Side-chain swaps in a nanobody against a DUF1801 protein

The target is a DUF1801 domain-containing protein from an Anaerolineales bacterium.

Target sequence: MIKKTKLTGTQEVELYIEETDHPLKNEIIALRKIILALDSDITEHIKWNAPSFCVNGEDRFTFKLNSPQAVDIVFHRGAKVKVMPEGRLIEDPNGLLKWATNDRAVATFTNMNAIQNNEFILTELIKEWKKVTA

Starting nanobody, numbered sequentially rather than by an antibody scheme: EVQLVESGGGLVQPGGSLRLSCAASGFIFRFSDMSWVRQAPGKGLEWVSYIEFRGGDTNYADSVKGRFTISRDNSKNTLYLQMNSLRAEDTASYYCAREGFLRPGYDVWGQGTLVTVSS

Modelled complex:
């Protein structure tokens, strides 16, 4: 019986990270730690073939790892259709986010220095996104 | 490189069966949700079936429910479609597709395999 138990969300992410050969694997690990360290009620699992992070059980931050040259963090409101807000959900005064819609934006990191240099800004954006999408 | 390669299509009589296979490479298949989509000659794309990456959650279009079974073998990186009680209207090119991020639709497609149901 292979299904002795279902994997937890964290176990899924750990296996994903173990198996990935993404050239920016260390950056993926660093960004995962930053997101999880923000709040003990942030949970994780695999969704859309990547690590995804949930607030109150809903996906809000998801890695997009299609490019071997970048780790993208997609800020979003999950898979359920919602009324589009009239303006962007948060302020981004440092311009770290590229906005696809008023409720969907992407932070892109190409190396560890970029993460280190922007860790405070990223942390503040994640806190605000979590607050406004609660 | 990310690839999906379908096989198993062919000519079959009405009432017959076929099993389609889709070999995946270049990504972690066991963590990807997958679908079968078909296109009849001269028609648009029609979603056929979906399987969640853990294998427990499946869904089917009404037109194939009860006749088709989607499955996967994650140890072989392979998606399957068992097609029973085939009808002329099942004639189509069948594509396996990886579910895309957040958008409706698919971000990786195979080349398709043709199924012809004819006397």
């Amino acid at each position: 019986m292979i299904k002795k138990t279902k994997l937890t969300g964290t176990q899924e992410v750990e296996l994903y990270i173990e198996e990935t050969d993404h050239p920016l694997k260390n950056e993926i690990i660093a960004l995962r730690k930053i997101i999880l360290a923000l709040d003990s009620d942030i949970t994780e699992h695999i969704k859309w073939n990547a690590p995804s992070f949930c607030v109150n059980g809903e996906d809000r931050f998801t890695f997009k790892l299609n490019s071997p040259q970048a780790v993208d963090i997609v800020f979003h409101r999950g898979a359920k259709v919602k009324v589009m807000p009239e303006g962007r959900l948060i302020e981004d005064p440092n311009g770290l986010l590229k906005w696809a819609t008023n409720d969907r934006a992407v932070a892109t990191f190409t190396n560890m220095n970029a993460i280190q240099n922007n860790e405070f800004i990223l942390t503040e954006l994640i806190k605000e996104w979590k607050k406004v999408t609660a | 490189e990310v690839q999906l390669v379908e096989s198993g299509g062919g000519l079959v009589q009405p009432g017959g069966s076929l099993r389609l296979s889709c070999a995946a490479s270049g990504f972690i298949f066991r963590f990807s949700d997958m679908s079968w989509v078909r296109q009849a000659p001269g028609k648009g794309l029609e979603w056929v079936s979906y399987i969640e990456f853990r294998g427990g959650d499946t869904n089917y279009a009404d037109s194939v429910k009860g006749r088709f079974t989607i499955s996967r073998d994650n140890s072989k990186n392979t998606l399957y479609l068992q097609m029973n009680s085939l009808r002329a209207e099942d004639t189509a090119s069948y594509y396996c597709a990886r579910e895309g991020f957040l958008r409706p639709g698919y971000d990786v497609w195979g080349q398709g395999t043709l199924v012809t149901v004819s006397s």

Every structure and effect described here rests on computational prediction, not measurement.

Problem 1. Is any binding penalty predicted from the CDR1 swap F31L, with the starting design as the reference?

Solution. Yes, a penalty. Neither version settles into a reliable position on the target, so contacts cannot explain the preference for phenylalanine. F31 stays.

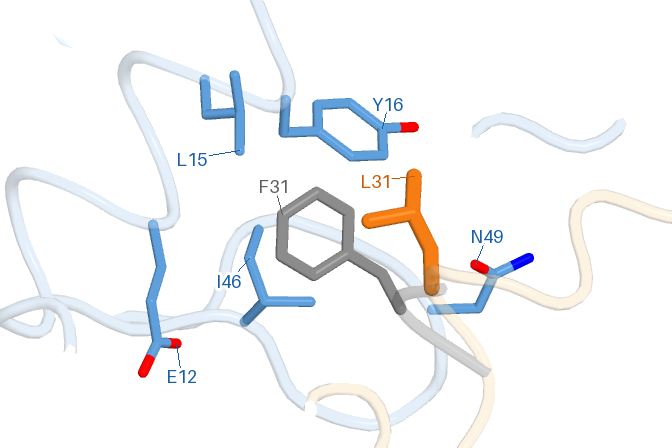
F31L near target E12, L15, Y16 and I46, with the old side chain gray, the new one orange and target residues blue. Each close-up shows one of several predicted models, with close polar atoms joined by dashes; only those that persist from model to model count as bonds in the text.

Problem 2. True or false: relative to the reference, F101M in CDR3 would favor binding.

Solution. True, as modelled. The previously uncertain binder now takes a defined position, with M101 against target W48, T62, V74 and H76. A flexible, nonpolar side chain plausibly suits this largely hydrophobic patch, though the contacts do not show why it beats phenylalanine here. This variant becomes the reference.

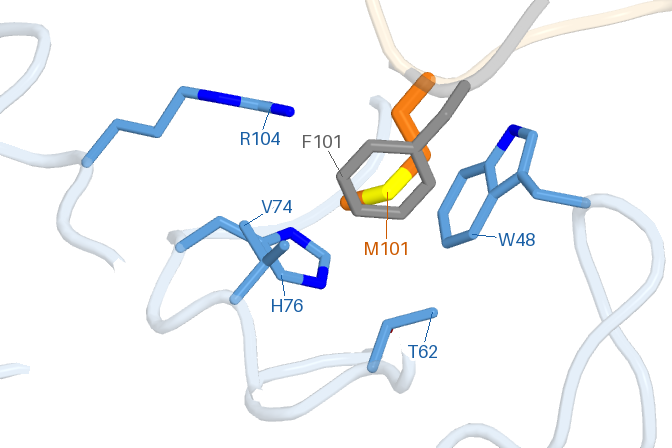
F101M beside target W48, T62, V74, H76 and R104.

Problem 3. Does a variant with F27L and F31S in CDR1 and R103G in CDR3 bind more tightly or more loosely than the reference?

Solution. Far more loosely, by prediction, and its placement becomes unreliable. In the reference, F27 only grazes target N49, but F31 rests on target E12, L15, Y16 and I46. Binder R103 hydrogen-bonds to the backbone of target G78, A79 and K80 and lies against V81. Stripping both patches probably hurts, though this round cannot divide the blame. All three swaps are dropped.

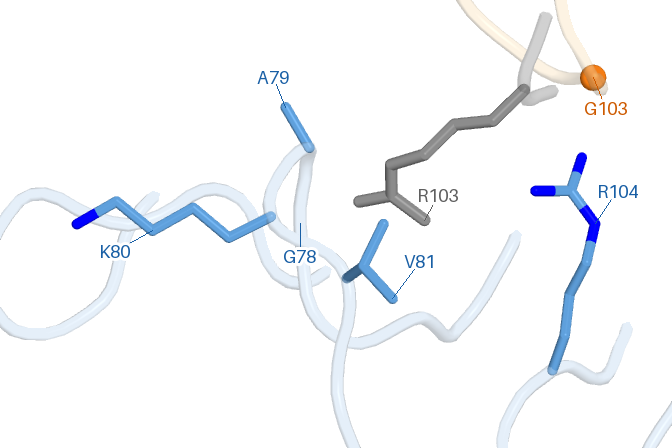
R103G, with the variant laid onto the earlier pose, near target G78, A79, K80 and V81.

Problem 4. Is the combination of R30Q and D33W in CDR1 with R98G in CDR3 an upgrade?

Solution. No, a large predicted downgrade, with no dependable binding position. In the reference, R30 and D33 form salt bridges with target E19 and K47 respectively, while R98 brushes target N49 and N66. Losing the charge pairs is a plausible cause, but no swap is tested alone. The reference stands.

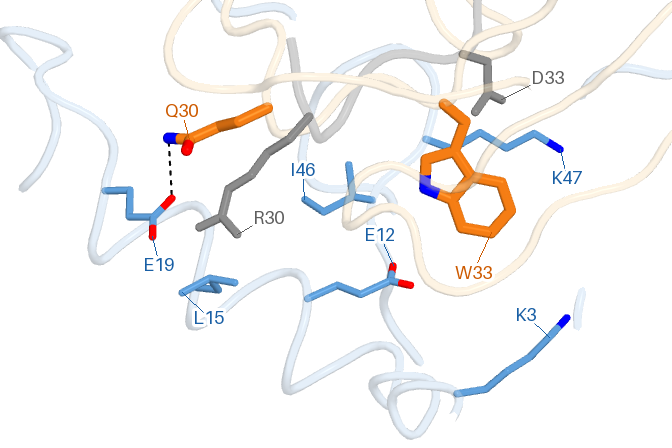
D33W and R30Q with target E12, L15, E19, I46 and K47.

Problem 5. Any binding penalty from M101E in CDR3?

Solution. Yes, a heavy one is predicted. Methionine sits against target W48, T62, V74 and H76, whereas the glutamate variant finds no convincing placement. Burying a charge against this patch is probably too costly, and M101 is retained.

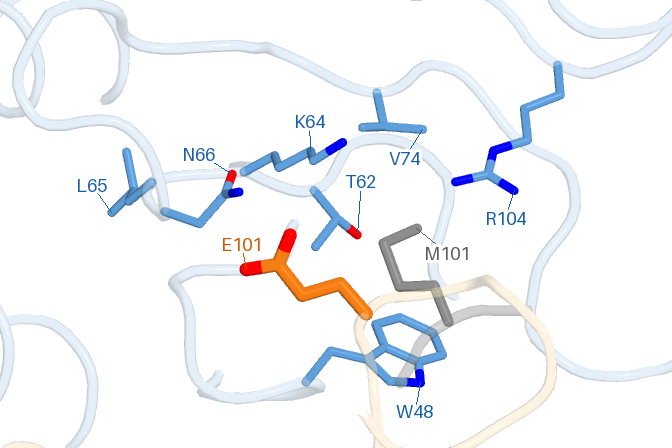
M101E near target W48, T62, K64, V74 and R104.

Problem 6. True or false: P104D in CDR3 would favor binding over the reference.

Solution. True, and by a wide computed margin. The proline has no consistent partner, while binder D104 forms a salt bridge with target R104. Nearby, the backbone of binder E99 gains a hydrogen bond to target N49, L102 meets target W48, and D107 bonds to target N66, although the G100 backbone loses its bond to target W48. The benefit may come from both the charge pair and a loop freed from proline's constraint. The reference now carries F101M and P104D.

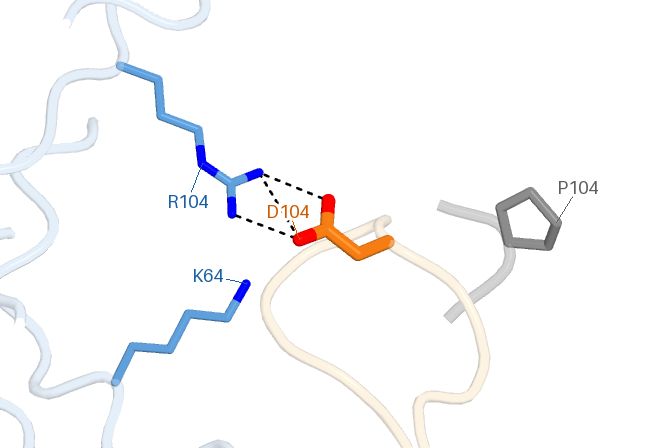
P104D, with the old binder laid onto the new pose, beside target K64 and R104.

Problem 7. With S32A in CDR1 plus M101L and L102G in CDR3, is binding tighter or looser?

Solution. Much looser, in the prediction. A32 touches target N49 without serine's hydrogen bond, and L101 still covers target W48, T62 and V74 while reaching H76 and R104. Where L102 presses on target W48, H76, G78 and R104, glycine only skims the surface. Bonds elsewhere are both gained and lost. The missing leucine at 102 is a reasonable suspect, but this round does not isolate it. None of the swaps is kept.

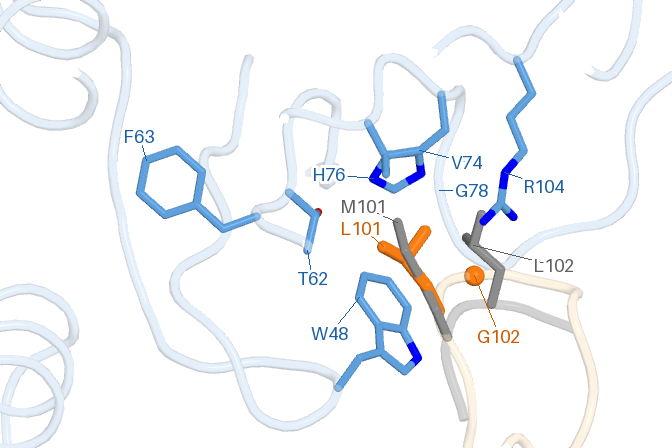
M101L and L102G among target W48, T62, V74, H76, G78 and R104.

Problem 8. Is L102G alone an upgrade?

Solution. No, a steep downgrade in modelled binding. Leucine's packing shrinks to a faint touch on target W48, and neighbouring binder R103 lets go of target G78, A79 and V81. New links from R54 to the target I46 backbone and from D104 to target K64 do not compensate. Leucine seems both to fill space and to steady the loop, and its removal could suffice to explain the previous round. L102 stays.

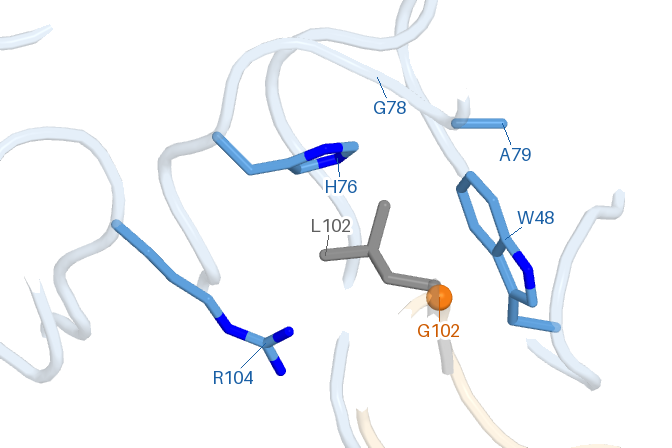
L102G beside target W48, H76, G78, A79 and R104.

Problem 9. Any binding penalty from S32A by itself?

Solution. None is predicted, and no bonus either. Serine's hydrogen bond to target N49 gives way to a light touch, and binder D107 loses its bond to target N66. The hydroxyl therefore appears dispensable when the side chain remains small. With nothing gained, the reference keeps S32.

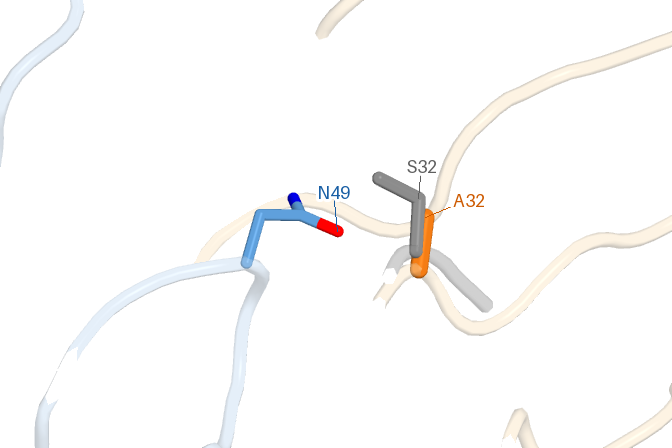
S32A next to target N49.

Problem 10. True or false: R103G on its own would favor binding.

Solution. False; it is expected to disfavor binding. Arginine hydrogen-bonds to the backbone of target G78 and A79 and leans on V81, while glycine makes no lasting contact. Binder L102 also slips off target G78, though D104 gains a salt bridge with target K64. A long hydrogen-bond donor probably suits the backbone carbonyls of this target loop. R103 remains.

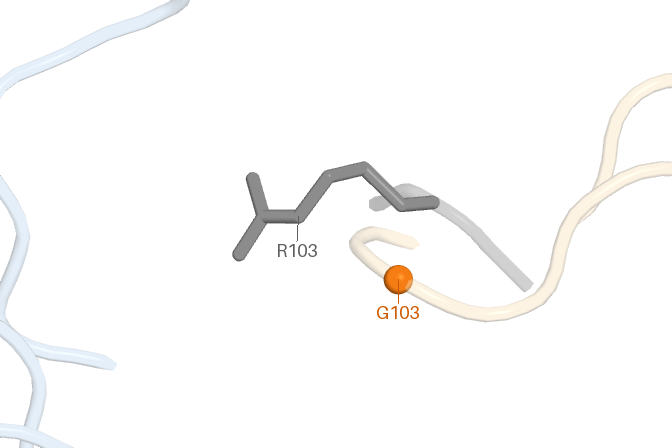
R103G, with the old binder laid onto the new pose and no target residue close enough to draw.

Problem 11. Does the CDR1 variant S32N bind more tightly or more loosely than the reference?

Solution. Far more loosely, as computed. Asparagine keeps the hydrogen bond to target N49 and adds packing there, and D104 picks up target K64. However, binder I28, R98 and D107 lose their contacts with target T20, N49 and N66 respectively. Since serine and alanine both fit, the likely trouble is extra bulk nudging the neighbouring loops out of place. The swap is discarded.

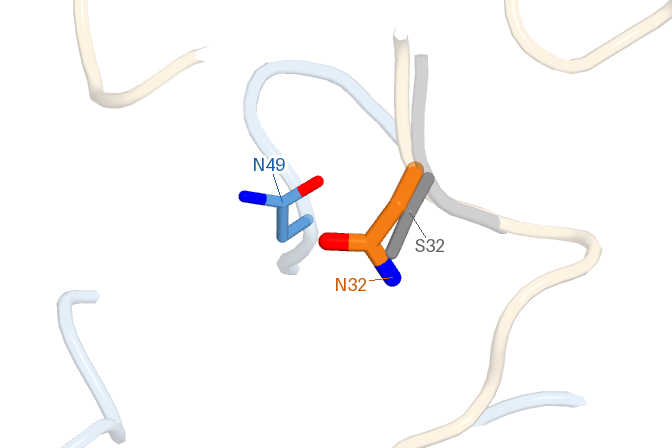
S32N next to target N49.

Problem 12. Is D107A in CDR3 an upgrade?

Solution. No, a major predicted downgrade. Alanine cannot make aspartate's hydrogen bond to target N66, and binder R103 loses its bond to the target G78 backbone. Yet the N66 bond also vanishes with S32A at no cost, so the contacts do not fully explain the drop. The aspartate may also help shape CDR3, and it is kept.

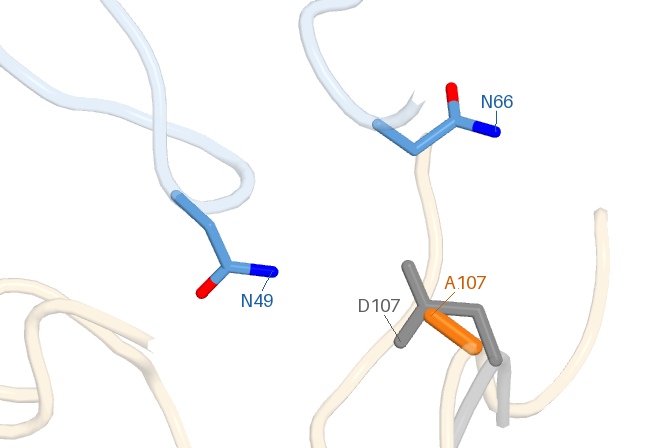
D107A near target N49 and N66.

Problem 13. Any binding penalty from E99N in CDR3?

Solution. Neither penalty nor bonus is predicted. Both residues bond to target N49 through their own backbone, which probably makes the side chain less important. Binder R103 loses its bond to target G78 without evident harm. The reference keeps E99.

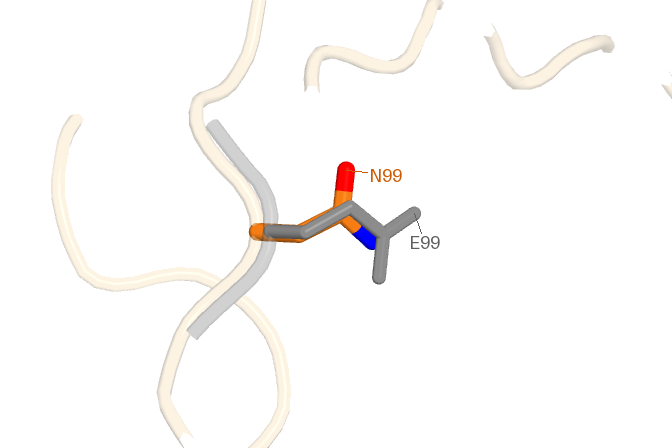
E99N, with no target residue near enough to be drawn.

Problem 14. True or false: relative to the reference, I28Y in CDR1 would favor binding.

Solution. False; it strongly disfavors modelled binding. Isoleucine nestles against target Y16, E19 and T20. Tyrosine still touches Y16 and T20 and adds hydrogen bonds to target T20 and the backbone of E19 and D21. Meanwhile binder F31 parts from target E12, and D107 from target N66. The large ring may shift the binder enough to outweigh its new bonds, and the swap is not adopted.

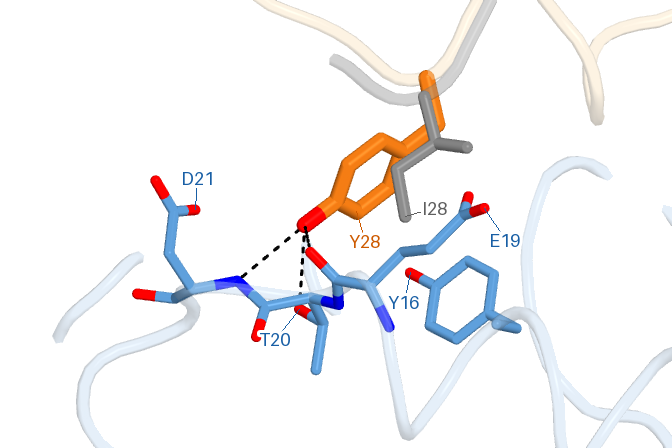
I28Y beside target Y16, E19, T20 and D21.

Problem 15. Would L102S in CDR3 make binding tighter or looser?

Solution. Looser, according to the prediction. Serine trades leucine's packing, including that on target W48 and H76, for a touch on target A79 and hydrogen bonds with G78 and R104. Binder R103 again leaves target G78, A79 and V81, pairing instead with target D103. Together with L102G, this suggests that position 102 needs nonpolar bulk. The reference is unchanged.

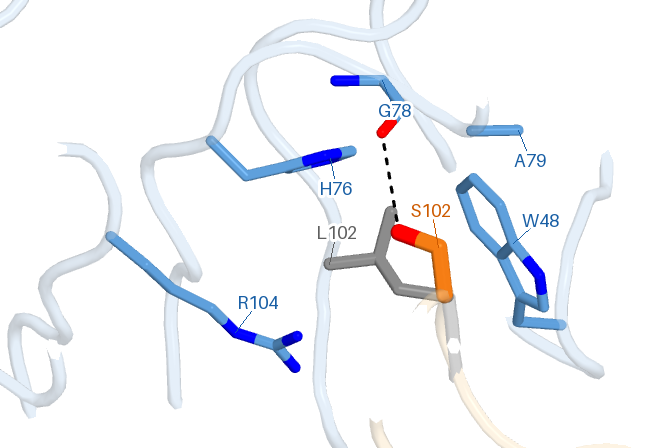
L102S among target W48, H76, G78, A79 and R104.

Problem 16. Is the combination of I28V in CDR1, G55D in CDR2 and M101F in CDR3 an upgrade?

Solution. Yes, a predicted upgrade. V28 preserves isoleucine's contacts with target Y16, E19 and T20. D55 forms a salt bridge with target K6, where glycine has no stable partner. F101 covers target W48, T62 and V74 as methionine does, and takes over target H76 and R104 from binder L102. Binder R30 also reaches target L15, and R54 bonds to the target I46 backbone. No single swap can claim the gain. Phenylalanine loses to methionine in round 2, so it may either fit better in this altered loop or be carried by the other swaps. All three are kept.

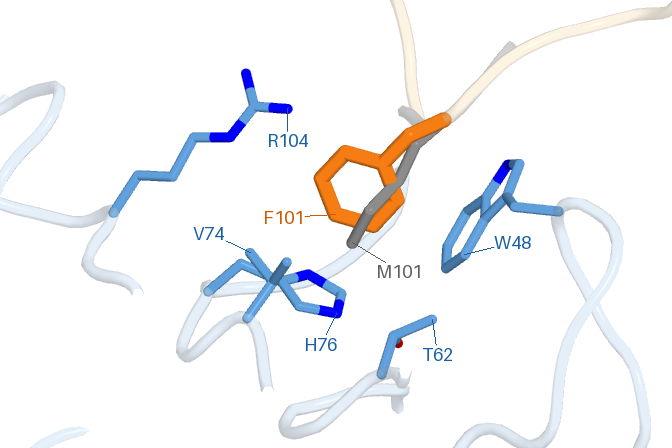
M101F against target W48, T62, V74, H76 and R104.

This last variant is the best overall and is predicted to bind far better than the start. With position 101 back to phenylalanine, its net changes are I28V, G55D and P104D.

Final sequence: EVQLVESGGGLVQPGGSLRLSCAASGFVFRFSDMSWVRQAPGKGLEWVSYIEFRDGDTNYADSVKGRFTISRDNSKNTLYLQMNSLRAEDTASYYCAREGFLRDGYDVWGQGTLVTVSS

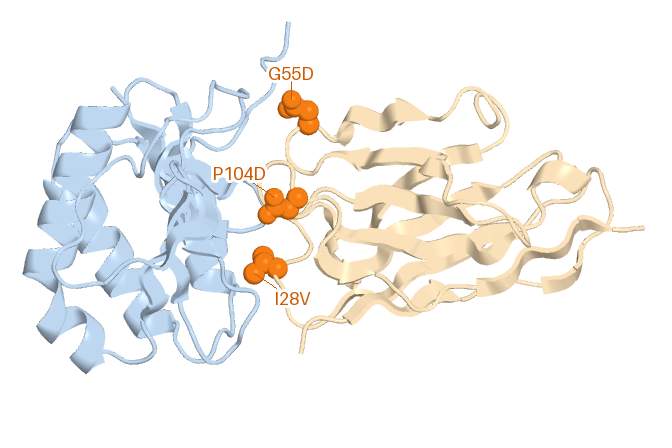
The whole final complex, with the target pale blue, the binder pale orange and side chains that differ from the start as orange spheres.

The predictions favor a binder whose CDR3 lays nonpolar side chains on the target patch around W48, T62, V74 and H76: methionine or phenylalanine at 101, and leucine at 102. Beside them, they favor arginine at 103 to hold the target backbone near A79, aspartate at 104 to pair with target R104, and aspartate at 107 near target N66. Position 99 binds through its backbone and accepts glutamate or asparagine.

In CDR1, the favored residues are valine or isoleucine at 28 and phenylalanine at 31 against the target helix, with serine or alanine at 32 beside target N49. The final model also packs binder F53 against target E12 and I46, and pairs binder R30, R54 and D55 with target E19, E12 and K6 respectively, though none of these is tested alone.

The predictions disfavor a negative charge at 101, trimming the side chains at 102, 103 or 107, and added bulk at 28 or 32, even when the larger residue makes extra contacts.